Interviewer: The target is the autoproteolytic subunit of translesion error-prone DNA polymerase V, from Spirochaetales: MNELHIPFFLETVSCGFPSPAQDSREDSLDFNALLFKHKANTYCLRCSGDSMKMKGIFSGDILVVDRSLRAKHGDVIVAEVGGSFTVKTLLIKGGKVILHAENPDFSDIHMAQEEELVLFGVVTAVVRSLR

The starting design is a 94-residue minibinder: GELEELIEEAKELSEKLQENPDPTLEDVQDVLDAIDALIEEAPEIEIGTYNEKLKPVKDEDGEKRLRVEADLFIQDKNGDEMSLFLFDVPAKIN

Backbone model:
């Protein structure tokens, strides 16, 4: 396993109004440890389409998917329904199981009685290059 | 060995859930959380993942439930693999 350690500044930068310069202390960030618990339990998948846009997930993004995690209400998941894989927010409430699209232009998938949902894993991070 | 002991403990936890006459999704979560703790404390295990399937169903009284089936896949440090059936229960949706 190749280790990758990136300098990590402890102080934040403003994403809004400019802030005064601050003293900073470098630390090391291990992206493997940050994004992946175990390599064999974690997969990366490229997202296609815009159904999760309002969650900040865009077409072309890399999804970090952890198969050792259990999906709960509100998690973003990768699952198989009807022979097709999809990325949705899992909703389990009110006697219903819904694969919710985080984009109003897309329809939710309402799981019918006896319809099987096979969980692949929970999306824990999104990686996107900003060119 | 230590893997056999983990398997026996996971089976005991799963059997308690399977024998519950009216399980909830919280009961399912508690069992899986307990099994997760066993896996995290087992230094011989490299991979511990679940194959989980969810299916909306109705029981004989017409009440809505979520059938949860789970198998545990384990790989140890030597690369030895196994798949263990845990449970298949019709959990109450709250």
């Amino acid at each position: 396993m190749n280790e990758l350690h990136i300098p990590f500044f402890l102080e934040t930068v403003s994403c809004g109004f400019p802030s005064p310069a601050q003293d900073s202390r470098e630390d090391s960030l291990d992206f493997n440890a940050l994004l992946f618990k175990h390599k064999a339990n974690t997969y990366c998948l490229r997202c296609s389409g815009d159904s999760m846009k309002m969650k900040g997930i865009f077409s072309g993004d890399i999804l970090v998917v952890d198969r050792s995690l259990r999906a709960k209400h509100g998690d973003v998941i990768v699952a198989e329904v009807g022979g097709s894989f999809t990325v949705k927010t899992l909703l389990i409430k009110g006697g219903k199981v819904i694969l919710h699209a985080e984009n109003p232009d897309f329809s939710d998938i309402h799981m019918a009685q006896e319809e099987e949902l096979v969980l692949f894993g929970v999306v824990t991070a999104v990686v996107r290059s900003l060119r | 060995g230590e893997l056999e002991e983990l398997i026996e403990e996971a089976k005991e936890l799963s059997e308690k859930l399977q024998e519950n006459p009216d399980p909830t999704l919280e009961d399912v979560q508690d069992v899986l959380d307990a099994i997760d703790a066993l896996i995290e404390e087992a230094p011989e295990i490299e991979i511990g993942t679940y194959n989980e399937k969810l299916k909306p169903v109705k029981d004989e009284d017409g009440e809505k439930r979520l059938r949860v089936e789970a198998d545990l896949f384990i790989q140890d440090k030597n690369g030895d693999e196994m798949s263990l059936f845990l449970f298949d229960v019709p959990a109450k949706i709250n």

Where do they meet?

Designer: The binder's first strand pairs with the target strand carrying L117 and L119, and continues along the target loop around Q113 and E114. Binder leucines cover a hydrophobic patch that includes target I92 and V97, while the binder's second helix rests against target R70. All the structures and effects here are computed predictions, judged at the interface, and none is measured.

Interviewer: What does the binder mutation T49L do?

Designer: T49, in the first strand, lies against target N41 and R67. The mutant is a large predicted loss, so the starting design remains the current lead. No reliable bound arrangement emerges, perhaps because leucine is too bulky or too greasy for this polar spot.

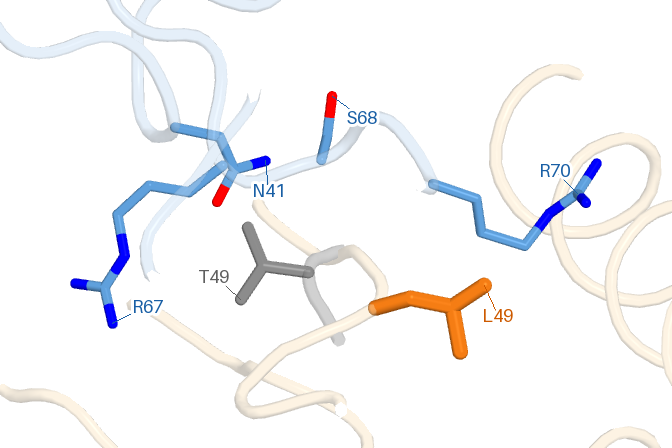
T49L beside target N41, R67, S68 and R70, with the old side chain gray, the new one orange and target residues blue. Each close-up shows one of several predicted models, with close polar atoms joined by dashes; the description keeps to bonds found in a majority of the models.

Interviewer: And L32F, in the second helix?

Designer: L32 leans on target R70. The prediction is essentially unchanged, and leucine stays. Phenylalanine meets the same arginine, apparently covering it about as well.

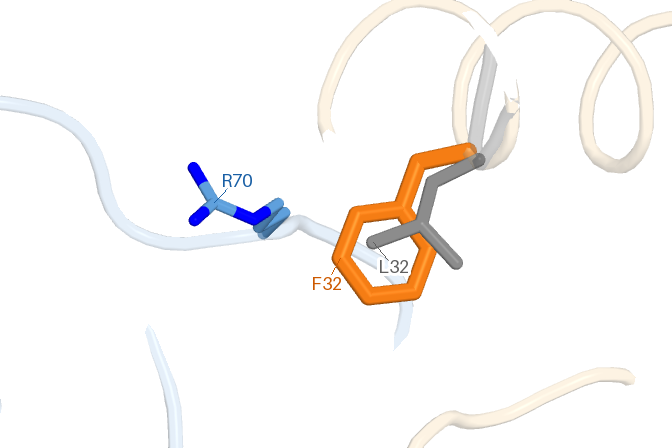
L32F beside target R70.

Interviewer: What about Y50W?

Designer: Y50, in the first strand, also rests on target R70. This is a predicted gain, and the mutant becomes the current lead. W50 touches both S68 and R70 on the target and makes a backbone hydrogen bond with R67, while binder T49 gains a hydrogen bond to target N41. The larger ring probably seats this end of the strand better.

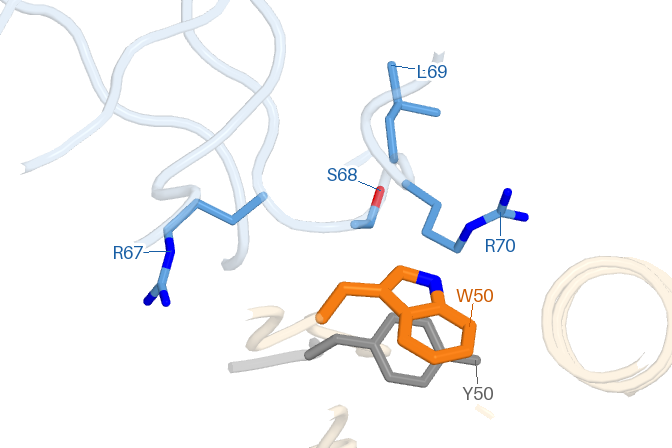
Y50W with target R67, S68, L69 and R70.

Interviewer: How does V57I fare?

Designer: V57, further along that strand, has a backbone hydrogen bond to target Q113. There is no appreciable predicted change, so valine is kept. Isoleucine only grazes target Q113 and E114, suggesting that its extra carbon finds little to cover.

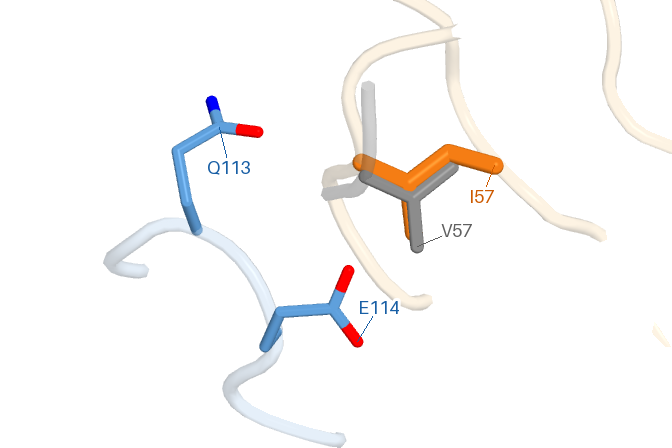
V57I near target Q113 and E114.

Interviewer: What happens with Q29E and W50R together?

Designer: Q29, in the second helix, hydrogen-bonds to target R70, and W50 lies along target R67, S68 and R70. The pair brings a large predicted loss and is dropped. The binder has no dependable placement. Putting arginine beside two target arginines could cause repulsion, but the two mutations cannot be separated here.

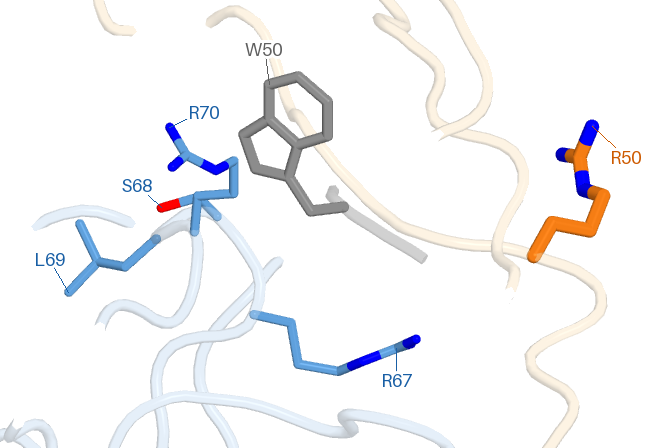
W50R, laid onto the earlier design's pose, with target R67 through R70.

Interviewer: And I47E?

Designer: I47, in the loop before the first strand, touches target A40 and N41. The result is a predicted loss, so isoleucine stays. Glutamate keeps only the A40 contact, although binder E52 gains a salt bridge to target R70. A charged group is probably a poor partner for alanine's nonpolar surface.

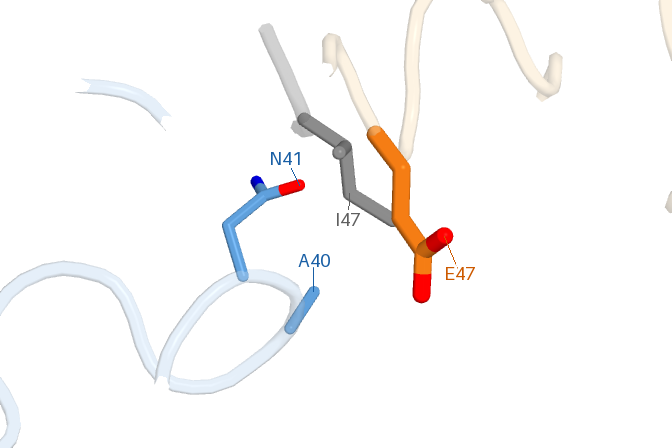
I47E beside target A40 and N41.

Interviewer: What about I93L, near the binder's C terminus?

Designer: This loop residue lies over target G94 and G95. The mutant comes out level with the current lead and is not adopted. Leucine touches only G95, so the exact fit over these glycines seems to matter little.

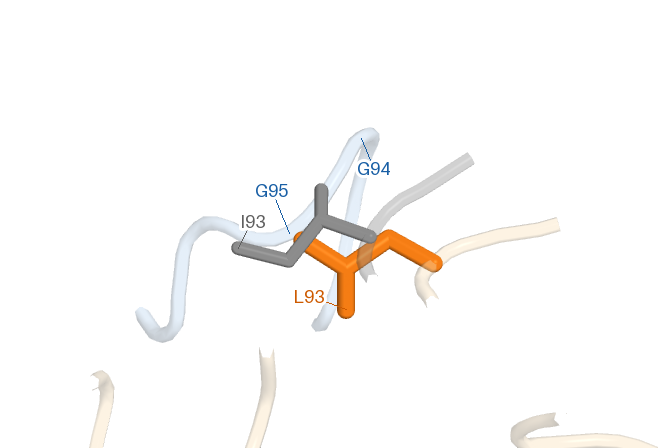
I93L beside target G94 and G95.

Interviewer: Suppose K58R is combined with I93M?

Designer: K58, in the first strand, rests on target Q113, and I93 on those two glycines. Neither a gain nor a loss is predicted, and both mutations are left behind. Arginine still meets Q113, while methionine touches target G95 and K96. Both positions appear to accept similar side chains.

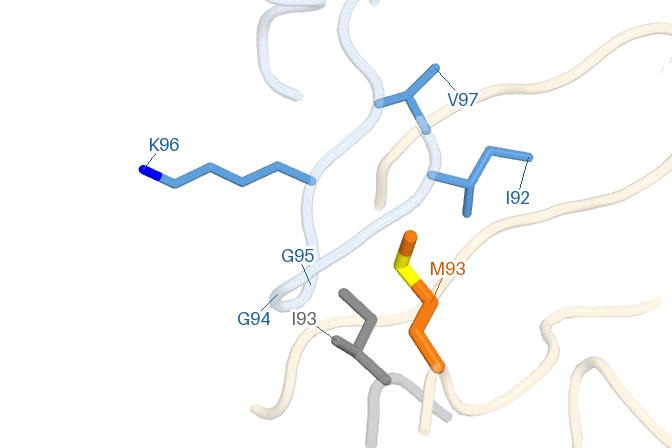
I93M with target I92, G94, G95, K96 and V97.

Interviewer: What does K55N do?

Designer: K55, in the first strand, lies along target E114, E115 and E116. It gives a predicted loss, and lysine is retained. Asparagine touches E114 and hydrogen-bonds to the backbone of E115, but binder P56 loses contact with target Q113. A long, positive side chain likely suits this acidic stretch better than a short, neutral one.

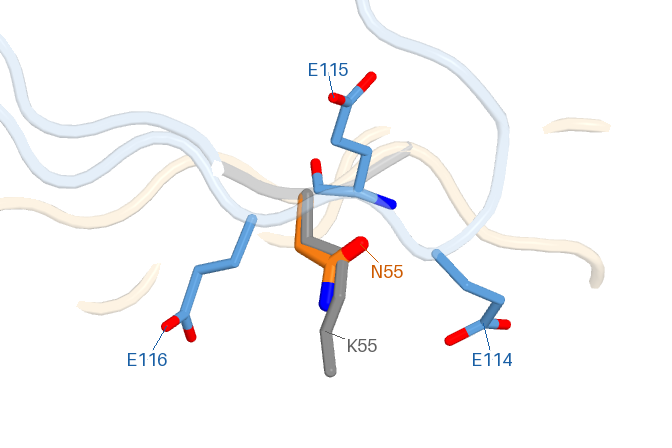
K55N beside target E114, E115 and E116.

Interviewer: How about I47V with N94H?

Designer: I47 contacts target A40 and N41, while the terminal N94 just brushes target G94. The prediction holds steady, so the current lead stands. Valine keeps A40, and histidine remains peripheral. Since valine gives up N41 just as glutamate does, the loss with I47E more likely reflects charge than that missing contact.

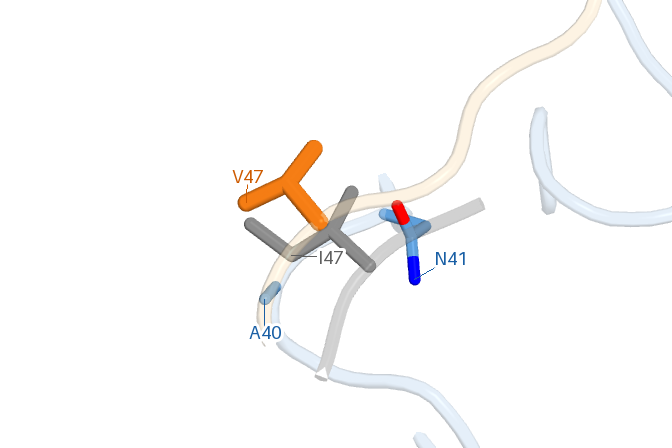
I47V beside target A40 and N41.

Interviewer: And L66V, in the second strand?

Designer: L66 sits against target V97. Here there is a predicted loss, and leucine stays. Valine touches target G95 and V97, binder L54 adds contacts with target L90 and I92, and binder E52 reaches target R70. Those extra contacts do not explain the outcome, though leucine's longer reach may fit the patch better.

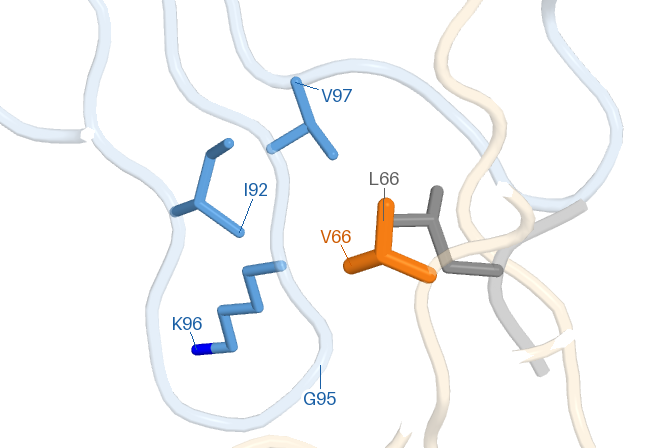
L66V with target I92, G95, K96 and V97.

Interviewer: What about the same substitution in the helix, L32V?

Designer: L32 covers part of target R70. A predicted loss follows, so the mutant is set aside. Valine still touches R70, but binder W50 loses its contact with that arginine and binder D33 loses its salt bridge to it. New contacts elsewhere, including a bridge from binder E52, apparently do not compensate. Unlike phenylalanine, valine may be too short to hold R70 in place, and it is also less suited to helices.

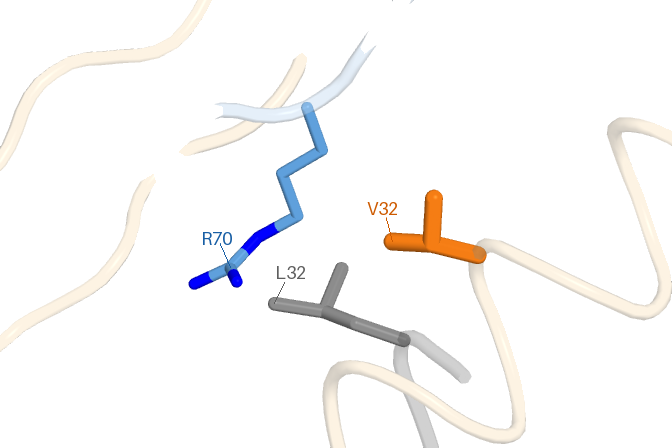
L32V beside target R70.

Interviewer: How does D36Q turn out?

Designer: D36, in the same helix, only skims target S68 and R70. The predicted effect is neutral, and aspartate remains. Glutamine hydrogen-bonds to the S68 backbone, while binder T49 loses its bond to target N41, possibly an even trade.

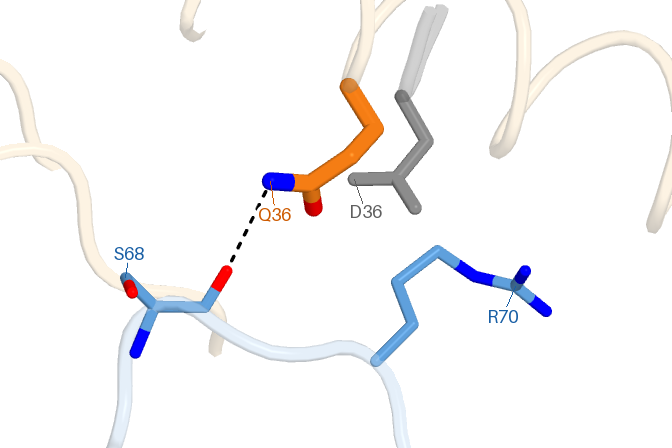
D36Q near target S68 and R70.

Interviewer: What of G48A with W50Q?

Designer: G48, at the start of the first strand, lightly touches target N41, R67 and S68, and W50 lies against S68 and R70. Together they produce a large predicted loss, and neither is kept. No convincing complex forms in the prediction. Removing the ring, crowding the glycine's space, or both could be responsible.

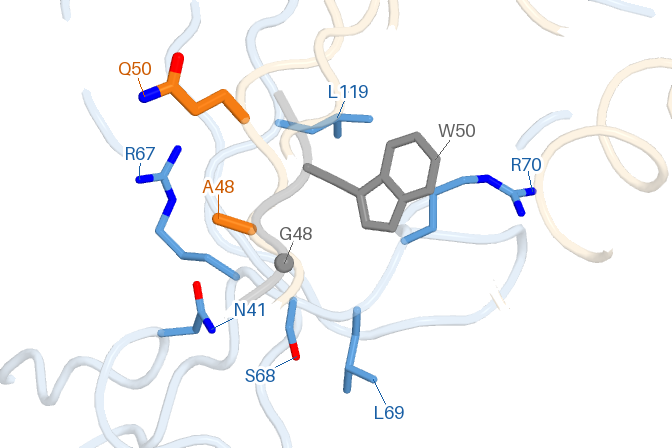
G48A and W50Q, laid onto the earlier design's pose, with target N41, R67 through R70 and L119.

Interviewer: And Q29P?

Designer: Q29 makes a hydrogen bond to target R70. The prediction hardly moves, and glutamine stays. Proline scarcely reaches R70, so that bond seems dispensable. This also points toward W50R in the earlier double mutant, although glutamate at position 29 could behave differently.

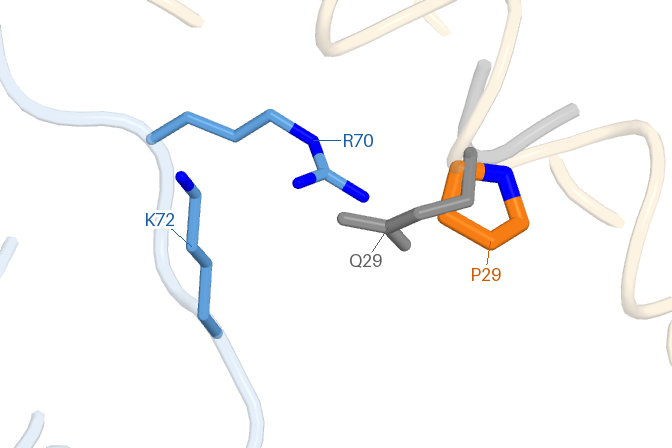
Q29P near target R70 and K72.

Interviewer: What does T49S do?

Designer: In the current lead, T49 hydrogen-bonds to target N41 and rests on R67. The mutant is a predicted tie and is not carried forward. Serine preserves both contacts, while binder K64 comes near the similarly charged target K96. Taken with T49L, this suggests that position 49 suits a small, polar side chain.

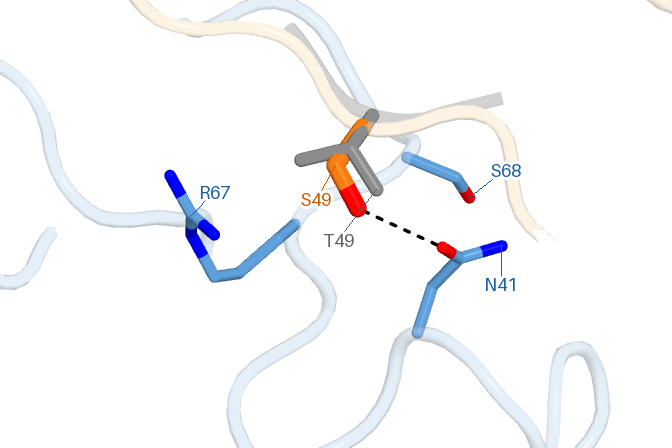
T49S beside target N41, R67 and S68.

Interviewer: How about V57R together with L66A?

Designer: V57 has its backbone bond to target Q113, and L66 touches target V97. The predicted loss is large, so the current lead is unchanged. No trustworthy bound structure is available to inspect. Shrinking L66 further would fit the loss seen with valine, but the arginine may contribute too.

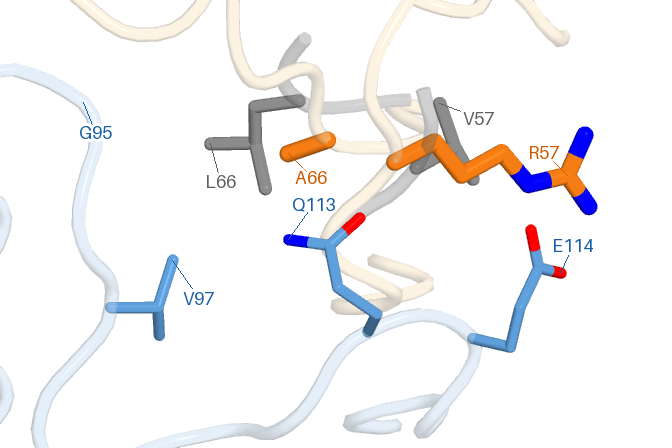
V57R and L66A, laid onto the earlier design's pose, with target G95, V97, Q113 and E114.

Interviewer: And F87M, in the third strand?

Designer: F87 has no consistent contact with the target. The mutation yields a predicted gain and joins the current lead. Methionine has no consistent contact either, but binder E52 gains a salt bridge to target R70. That bridge also appears in losing mutants, so it is not a sufficient explanation. An adjustment of the binder's own packing is possible.

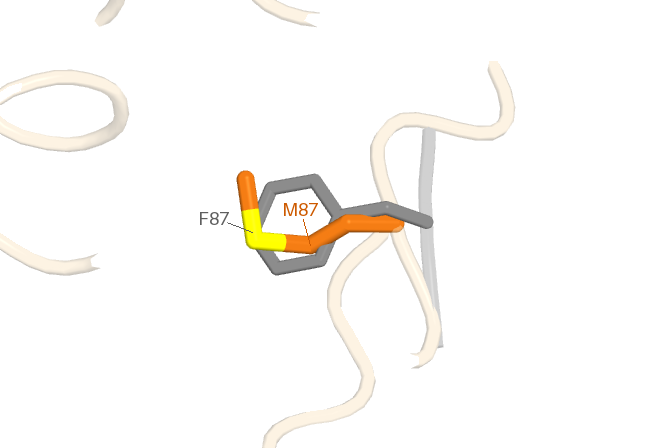
F87M, with no target residue close enough to be drawn.

Interviewer: What happens with E52Q and V57Q?

Designer: E52, in the first strand, pairs its backbone with target L119 and bridges to R70, while V57 now only brushes target Q113 and E114. A predicted gain makes this mutant the current lead. Q52 keeps the L119 pairing, lies against target R70 and A71, and hydrogen-bonds to the A71 backbone. Q57 has a backbone bond to Q113.

Binder D36 now bridges to R70, though the salt bridges from binder D33 to target K72 and from binder K55 to target E114 disappear. Glutamine's amide can donate a hydrogen bond where glutamate cannot, which may help at position 52, but neither mutation can take the credit alone.

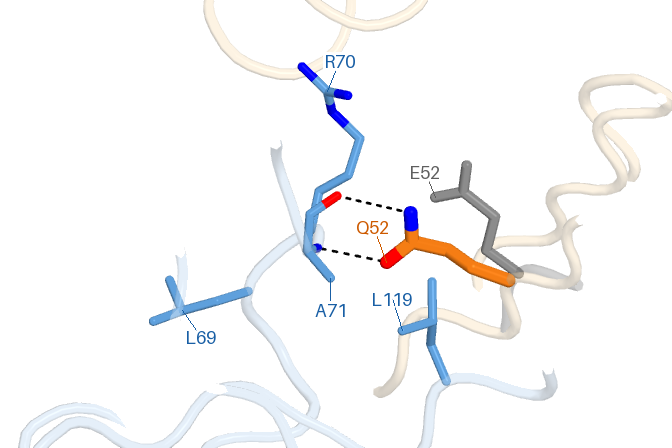
E52Q with target L69, R70, A71 and L119.

Interviewer: Which design is best overall?

Designer: The one carrying Y50W, E52Q, V57Q and F87M, a large predicted gain over the start with a confidently modelled interface: GELEELIEEAKELSEKLQENPDPTLEDVQDVLDAIDALIEEAPEIEIGTWNQKLKPQKDEDGEKRLRVEADLFIQDKNGDEMSLFLMDVPAKIN

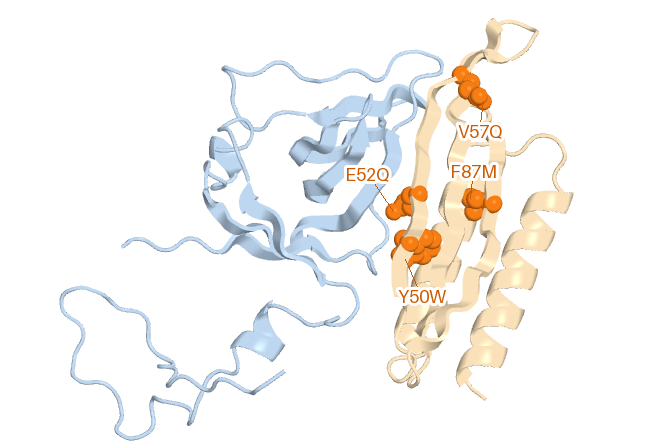
The whole final complex, with the target pale blue, the binder pale orange and side chains that differ from the start as orange spheres.

Interviewer: So what does this target want from a binder?

Designer: The predictions favor a strand that makes backbone hydrogen bonds across the site, from binder positions 50, 52, 54 and 56 to target R67, L119, L117 and E114, respectively. Binder L54 and P56 also supply nonpolar contacts, though no mutant tests them.

Around target R70, they favor a large aromatic at binder position 50, with tryptophan ahead of tyrosine, and a hydrophobic residue of at least leucine's size at 32. Binder D33 and D36 provide the opposing charge. Nearby, position 49 does best small and polar, and 47 nonpolar.

Further along, the predictions favor lysine at 55 beside the target's glutamates and leucine at 66 against target V97. Glutamines at 52 and 57 help as a pair, and methionine at 87 seems to help indirectly. Positions 29, 36, 58, 93 and 94 tolerate the substitutions tried without benefiting.

The changes to avoid, on these predictions, are a bulky hydrophobe at 49, a negative charge at 47, and shorter side chains at 32, 55 or 66. Giving up the ring at 50 also looks risky, although both mutants that do so carry a second mutation.